Antibody variants against a halobacterial ArsR family regulator

The target was an ArsR family transcriptional regulator from Halobacteria.

Target sequence (residues cited without a prefix): MSEEVAATSFEACLEALGHVERRRLLLSLLNGTSDEDRAVTLDQLDSDAEDETLKLSMHHVHLPKLEESGFIDANRQEHFVTRGPRFNEIQPLLELLDNNRGQLPDGWV

Starting antibody Fv (heavy chain H:, light chain L:, each numbered sequentially): VH: QITLKESGPTLVKPTQTLTLTCTVSGFSLSKYRVHWIRQPPGKALEWLGVIAPKGITGYNAAFMSRLTITKDNSKNQVVLTMNNMDPVDTATYYCARDDNVPYAFDYWGQGTLVTVSS VL: DIQMTQSPSSLSASVGDRVTITCKASQDVRNAVAWYQQKPGKAPKLLIYDASNRHTGVPDRFSGSGYGTDFTFTISSLQPEDIATYFCQQDKYQPWTFGQGTKLEIK

Co-folded model of the target and the binder:
């Protein structure tokens, strides 16, 4: 059996990165220097949202998509989001992007 | 009171499959991640894998081809299955939960020693 | 994998002594280090997380510090019940990795 049975595909990683709000959240989880690195509060996500449509899409589209792929754990009762059990599988790609910001288009985050 | 307890065989022959059960109390498997960690005699602890509240798993790449973690939230049980056991897999096996924010393990089971020999 | 190199491997001290144990990560883990106490035949017990935060119920004599690659765990005034093995763990990069431990004895 190939190891694809347990591993996240590159296509799944690219799908996760295919929206600016998902990139922003994943980079926040990658780059923090404190307890905030390990968790992003739902209040912060809601405060960062520019309008109600964005807030709804975060909660109903983006968080579920990232959670379903295992890249985050969304704990709605404790009001935070943390790295998920498969964050390490997307982390090298996140680091590649983050280390090369100057080569990326404006607005990639 | 938060508790975790490992159960299963203490002696396994090479090539056999190990199945260990972690029974939890005092917290919900729908809210907390549970991990499996082992300690070979005289060596450092080794993280094996985790199961998240919604059932998604993550594994240490060194064990990923042989390792399956499953759970049953209604029975408060997390199950480790490890195929093709070898004498080097002799270790004390622990289940533990993390604190939901850092991956620090705030509660551990007492561990169960599994010996792999002919 | 990130290697956690812990020192010393064992030490002996008197009640009331200040005890210091160090842990070095093979690469930058920021503050993502925890410290555990394990008595023979018992479950590990979390003492310190995020390098310096005491877990709930842990006495004030236990403390930690560090950032990046160099971390220190301190018992400010050793008590008889502190006989145990102590070990560090990083949780920045999966797989989570552990030091081999420091066996602490009281003379």
């Amino acid at each position: 059996m190939s190891e694809e049975v347990a591993a996240t595909s590159f296509e799944a990683c690219l799908e996760a990165l295919g929206h600016v709000e998902r990139r922003r959240l994943l980079l926040s989880l990658l780059n923090g220097t404190s307890d905030e690195d390990r968790a992003v509060t739902l209040d912060q996500l809601d405060s960062d949202a520019e309008d109600e449509t964005l807030k709804l899409s975060m909660h109903h589209v983006h968080l579920p998509k990232l959670e379903e792929s295992g890249f985050i754990d969304a704990n709605r009762q404790e009001h935070f989001v943390t790295r998920g059990p498969r964050f390490n599988e997307i982390q090298p790609l996140l680091e590649l992007l983050d280390n090369n910001r100057g080569q990326l288009p404006d607005g990639w985050v | 009171q938060i508790t975790l307890k490992e159960s299963g065989p203490t002696l396994v022959k090479p090539t056999q499959t190990l199945t260990l059960t972690c029974t939890v109390s005092g917290f919900s498997l729908s809210k907390y991640r549970v991990h499996w960690i082992r300690q070979p005699p005289g060596k450092a602890l080794e993280w094996l894998g985790v199961i998240a509240p919604k059932g998604i798993t993550g594994y240490n790449a060194a064990f990923m081809s042989r390792l399956t973690i499953t759970k049953d939230n209604s029975k408060n049980q997390v199950v480790l299955t490890m195929n093709n056991m070898d004498p080097v897999d002799t270790a004390t096996y622990y289940c533990a939960r993390d604190d939901n924010v850092p991956y620090a393990f705030d509660y551990w089971g007492q561990g169960t020693l599994v010996t792999v020999s002919s | 994998d990130i290697q956690m190199t812990q020192s010393p491997s064992s030490l002996s001290a008197s009640v009331g002594d200040r005890v210091t144990i160090t842990c070095k990560a093979s690469q930058d883990v920021r503050n993502a280090v925890a410290w555990y106490q394990q008595k023979p035949g018992k479950a590990p017990k979390l003492l310190i997380y995020d390098a310096s935060n005491r877990h709930t119920g842990v006495p004030d004599r236990f403390s930690g510090s560090g950032y990046g690659t160099d971390f220190t765990f301190t018992i400010s005034s050793l008590q008889p019940e502190d006989i145990a093995t102590y070990f560090c763990q990083q949780d920045k990069y999966q797989p989570w990795t552990f030091g081999q431990g420091t066996k602490l004895e009281i003379k």

All structures and binding changes described here were computed, and none was measured.

Design 1 carried L:A32E in CDR-L1, where the alanine only grazed target residue R38. The mutation was predicted to be neutral, so the starting antibody remained the baseline. The glutamate formed salt bridges with R38 and R83, and L:Y93 gained a hydrogen bond to E95. Hydrogen bonds from H:K31 to Q77 and from L:R30 to the G32 backbone disappeared, perhaps offsetting those gains.

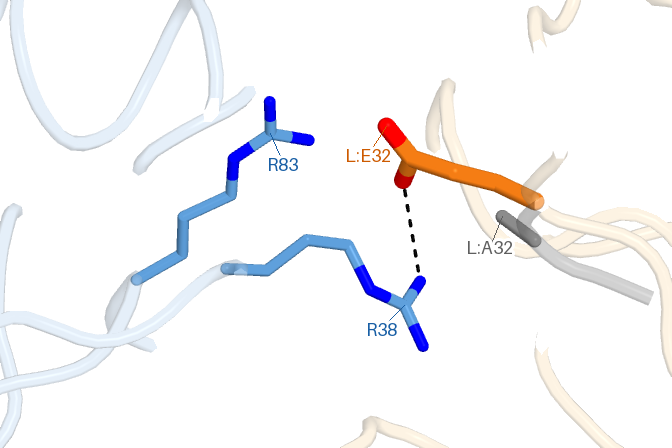
L:A32E beside R38 and R83, with the old side chain gray, the new one orange and target residues blue. Dashes in these pictures mark polar contacts in a single prediction; the text counts only contacts that most of the models share.

Design 2 combined H:R33Q and H:I56T. In CDR-H1, H:R33 had formed a salt bridge with D73 and hydrogen bonds to T82 and the R83 backbone, all on target strands. In CDR-H2, H:I56 had rested against E68, G70, P85 and R86. By the model, this design was far less likely to bind, and it was dropped. No reliable pose emerged, but losing the charge that paired with D73, the isoleucine's nonpolar bulk, or both could have been responsible.

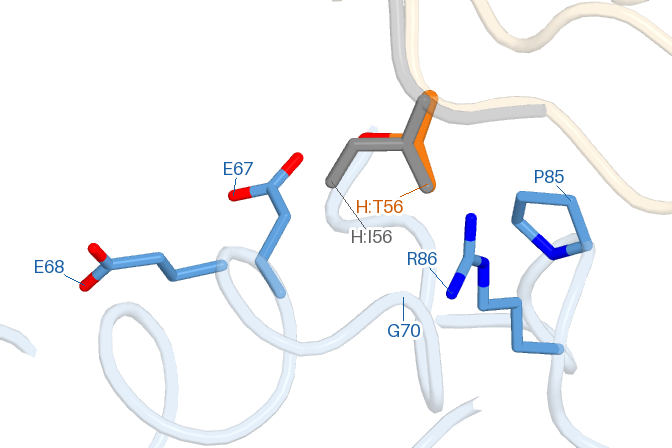
H:I56T with target residues E67, E68, G70, P85 and R86.

Design 3 shortened the same isoleucine with H:I56V and added L:D91N in CDR-L3, where the aspartate had formed a salt bridge with R38. Predicted binding hardly changed, and the baseline stood. Valine lost E68 but still met G70, P85 and R86, while asparagine only brushed R38. Both losses seemed tolerable, possibly helped by new CDR-H3 contacts with T82 and G84.

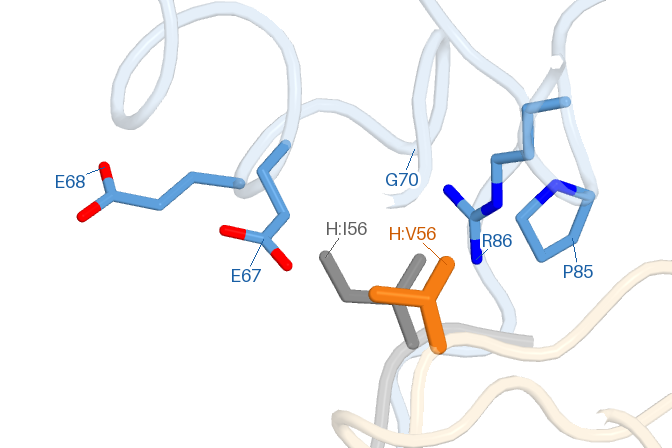
H:I56V among target residues E68, G70, P85 and R86.

Design 4 introduced H:R33H, H:K54H and L:D50H, replacing the salt-bridge partners of D73, E67 and R38, respectively. The set was predicted to be strongly deleterious and was discarded. The model could not place the antibody with confidence. Histidine is mostly uncharged at neutral pH and probably could not sustain these pairings, although the individual effects were not separable.

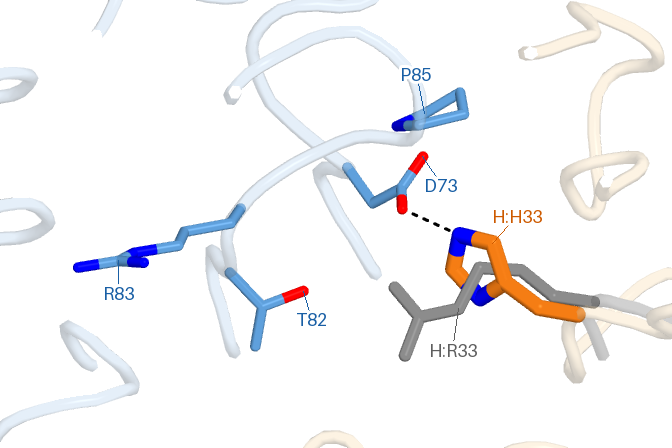
H:R33H with target residues D73, T82, R83 and P85.

Design 5 paired H:K31H in CDR-H1 with L:N31V in CDR-L1. The lysine had hydrogen-bonded to Q77 in a target loop, and the asparagine had lightly touched R38. The pair was predicted to be beneficial and became the baseline. Histidine lay against Q77, valine just reached D35, and H:K54 lost its salt bridge to E67. These contacts did not explain the gain or single out either mutation.

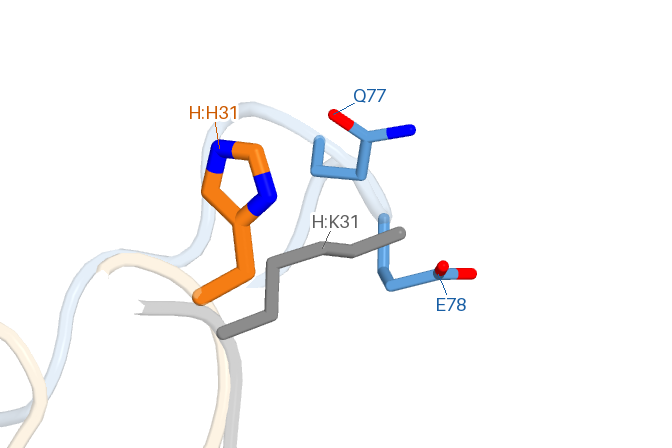
H:K31H beside target residues Q77 and E78.

Design 6 made L:K92R in CDR-L3. The lysine had hydrogen-bonded to R83 through its own backbone, while holding its positive charge near that arginine's. The model rated the mutation neutral, and it was not kept. Arginine added a hydrogen bond to the L30 backbone but preserved both relationships with R83, so any repulsion probably persisted.

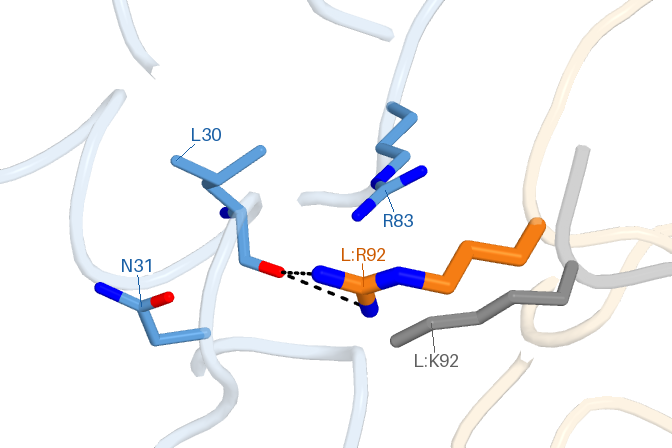
L:K92R near target residues L30, N31 and R83.

Design 7 combined L:K92R with L:D91N and H:A52G. In the baseline, L:K92 sat by R83, L:D91 paired with R38, and H:A52 in CDR-H2 leaned on P85. This design was more likely to bind, by the model, and all three mutations were carried forward. The antibody shifted, and L:R92 now formed a salt bridge with E95 and a backbone hydrogen bond to Q91, both helical residues, besides bonding to the L30 backbone. H:G52 and L:N91 made only faint contact, while H:P53 settled against D73. Since L:K92R alone had been neutral, its companions may have allowed a pose in which it could reach E95.

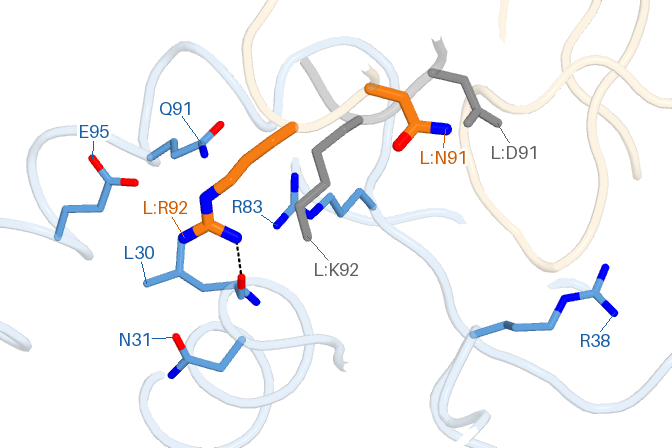
L:K92R and L:D91N with target residues L30, R38, R83, Q91 and E95.

Design 8 returned to L:A32E, at an alanine that now had no stable target contact. The prediction was beneficial, and the glutamate joined the baseline. It formed a salt bridge with R83, and H:Y103 came to rest against the same arginine. The contrast with design 1 suggested that context mattered: with the charge of L:D91 gone and L:R92 close to R83, an acidic side chain here may have been more useful.

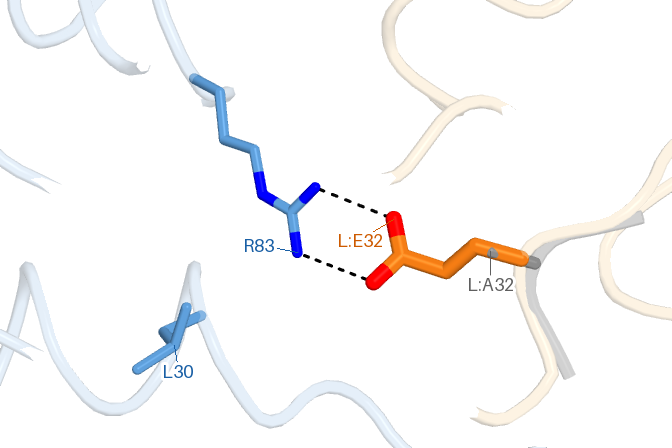
L:A32E beside target residues L30 and R83.

Design 9 tested H:R33H alone, at the arginine that engaged D73, T82, the R83 backbone and P85. The model judged it strongly deleterious, so arginine stayed. Histidine still touched P85 and hydrogen-bonded to D73, but the salt bridge and the bonds to T82 and R83 vanished. The pose also moved, separating H:H31 from N75 and Q77. Arginine's reach and charge probably anchored this region, consistent with designs 2 and 4.

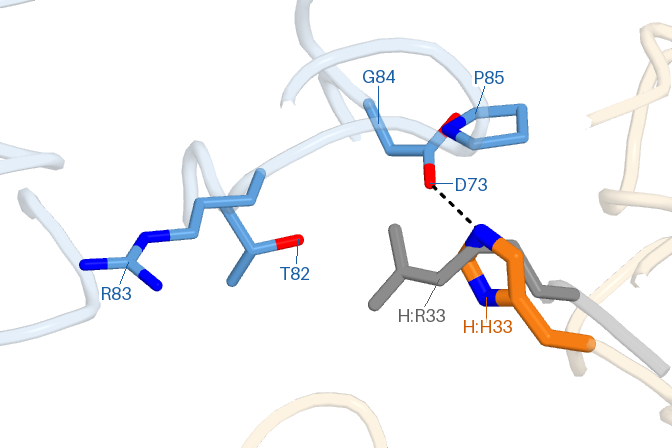
H:R33H among target residues D73, T82, R83, G84 and P85.

Design 10 carried L:R92H, replacing the arginine that linked L30, Q91 and E95. Binding became far less likely in the model, and the baseline was retained. Histidine kept only the backbone hydrogen bond to Q91. Any relief from removing a positive charge near R83 was apparently outweighed by losing the E95 salt bridge and the bond to L30.

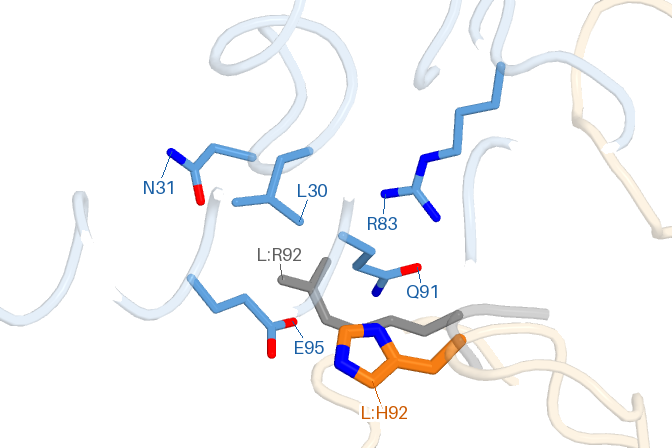
L:R92H with target residues L30, R83, Q91 and E95.

Design 11 brought together H:H31K, H:K54G and H:I56V. By now H:H31 nestled against N75 and Q77 and hydrogen-bonded to both, H:K54 only skimmed E67, and H:I56 covered E68, G70 and R86. The combination was predicted to be highly deleterious and was set aside. Lysine held Q77 but lost N75, glycine made no lasting contact, and valine traded E68 for P85. L:R92 also lost its bond to L30. Valine had been tolerated in design 3, making the other two mutations likelier causes.

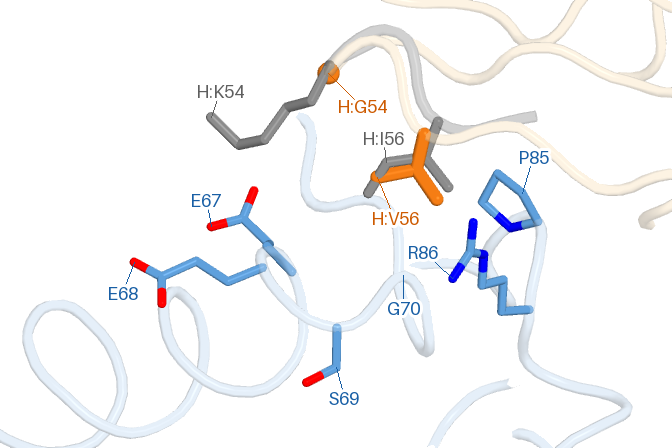
H:I56V and H:K54G near target residues E67, E68, G70, P85 and R86.

Design 12 joined H:N100G in CDR-H3 with L:Q94K in CDR-L3. The asparagine had lain against F80 and the glutamine against N88. By the model, the pair was much less likely to bind, and neither mutation was adopted. There was no dependable pose from which to read a cause. Glycine may have removed packing and loosened its loop, or lysine may have brought a poorly accommodated charge.

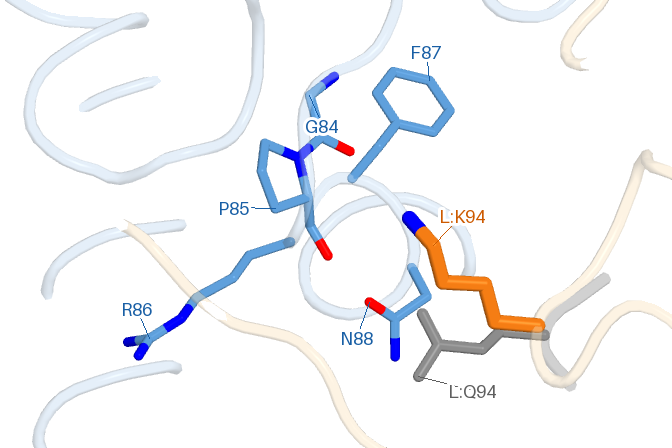
L:Q94K overlaid on the baseline pose, with target residues G84 through N88.

Design 13 made L:E32D, shortening the acidic partner of R83 by one methylene group. This was predicted to be deleterious, and glutamate was kept. Aspartate formed its salt bridge with R38 instead, suggesting that the position needed enough length to reach R83 as well as a negative charge.

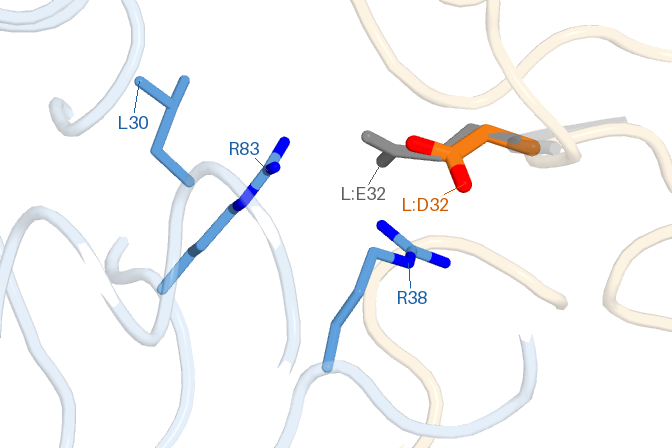
L:E32D with target residues L30, R38 and R83.

Design 14 applied H:H31K and H:K54G while keeping H:I56, again replacing the histidine at N75 and Q77 and the lysine near E67. The predicted effect was strongly deleterious, leaving the baseline in place. As in design 11, lysine engaged Q77 alone and glycine had no steady partner, so that drop had not required valine. Losing N75 was a plausible cause, but glycine might also have made CDR-H2 too flexible.

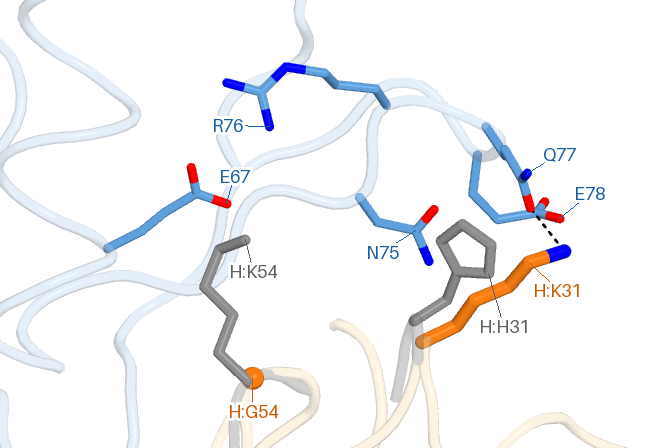
H:H31K and H:K54G with target residues E67, N75, R76, Q77 and E78.

Design 15 carried H:T57Q in CDR-H2, where the threonine's backbone hydrogen-bonded to R86. It came out neutral in the prediction and was not taken up. Glutamine made the same bond, presumably because a main-chain contact depended little on the side chain.

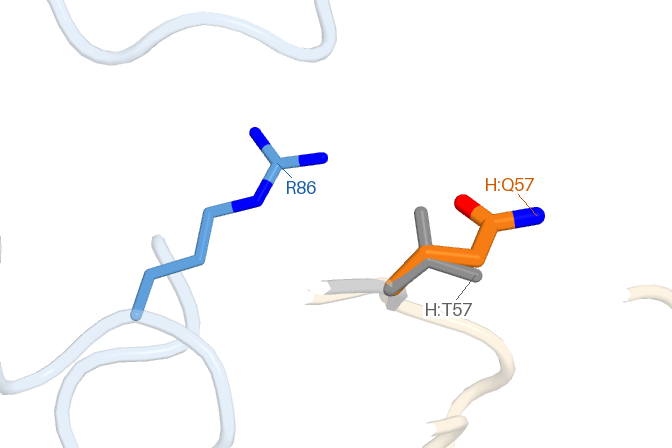
H:T57Q beside target residue R86.

The best overall was design 8, which carried H:K31H, H:A52G, L:N31V, L:A32E, L:D91N and L:K92R. By the model, it was far more likely to bind than the starting antibody, and its interface was predicted with confidence.

Its sequence: VH: QITLKESGPTLVKPTQTLTLTCTVSGFSLSHYRVHWIRQPPGKALEWLGVIGPKGITGYNAAFMSRLTITKDNSKNQVVLTMNNMDPVDTATYYCARDDNVPYAFDYWGQGTLVTVSS VL: DIQMTQSPSSLSASVGDRVTITCKASQDVRVEVAWYQQKPGKAPKLLIYDASNRHTGVPDRFSGSGYGTDFTFTISSLQPEDIATYFCQQNRYQPWTFGQGTKLEIK

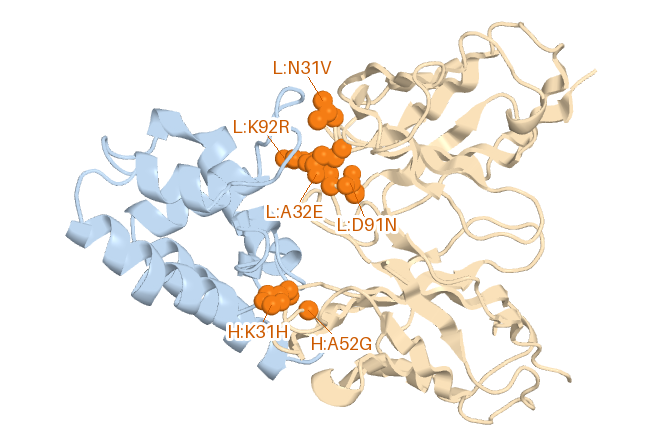
The whole final complex, with the target pale blue, the antibody pale orange and side chains that differ from the start as orange spheres.

Against this target, the predictions favored long, charged side chains at three positions: arginine at H:33 for D73, T82 and the R83 backbone, arginine at L:92 for E95 and the L30 backbone, and glutamate at L:32 for R83. The light-chain preferences appeared alongside H:G52 and L:N91 and may depend on that setting. Around this core, the favored design placed histidine at H:31 against N75 and Q77, a branched nonpolar residue at H:56 against G70 and R86, H:N100 against F80 and L:Q94 against N88, though none of these was tested alone. H:57 contributed through its backbone and accepted threonine or glutamine. The predictions argued against histidine at H:33 or L:92, the shorter aspartate at L:32, and the pairings of H:R33Q with H:I56T, H:H31K with H:K54G, and H:N100G with L:Q94K.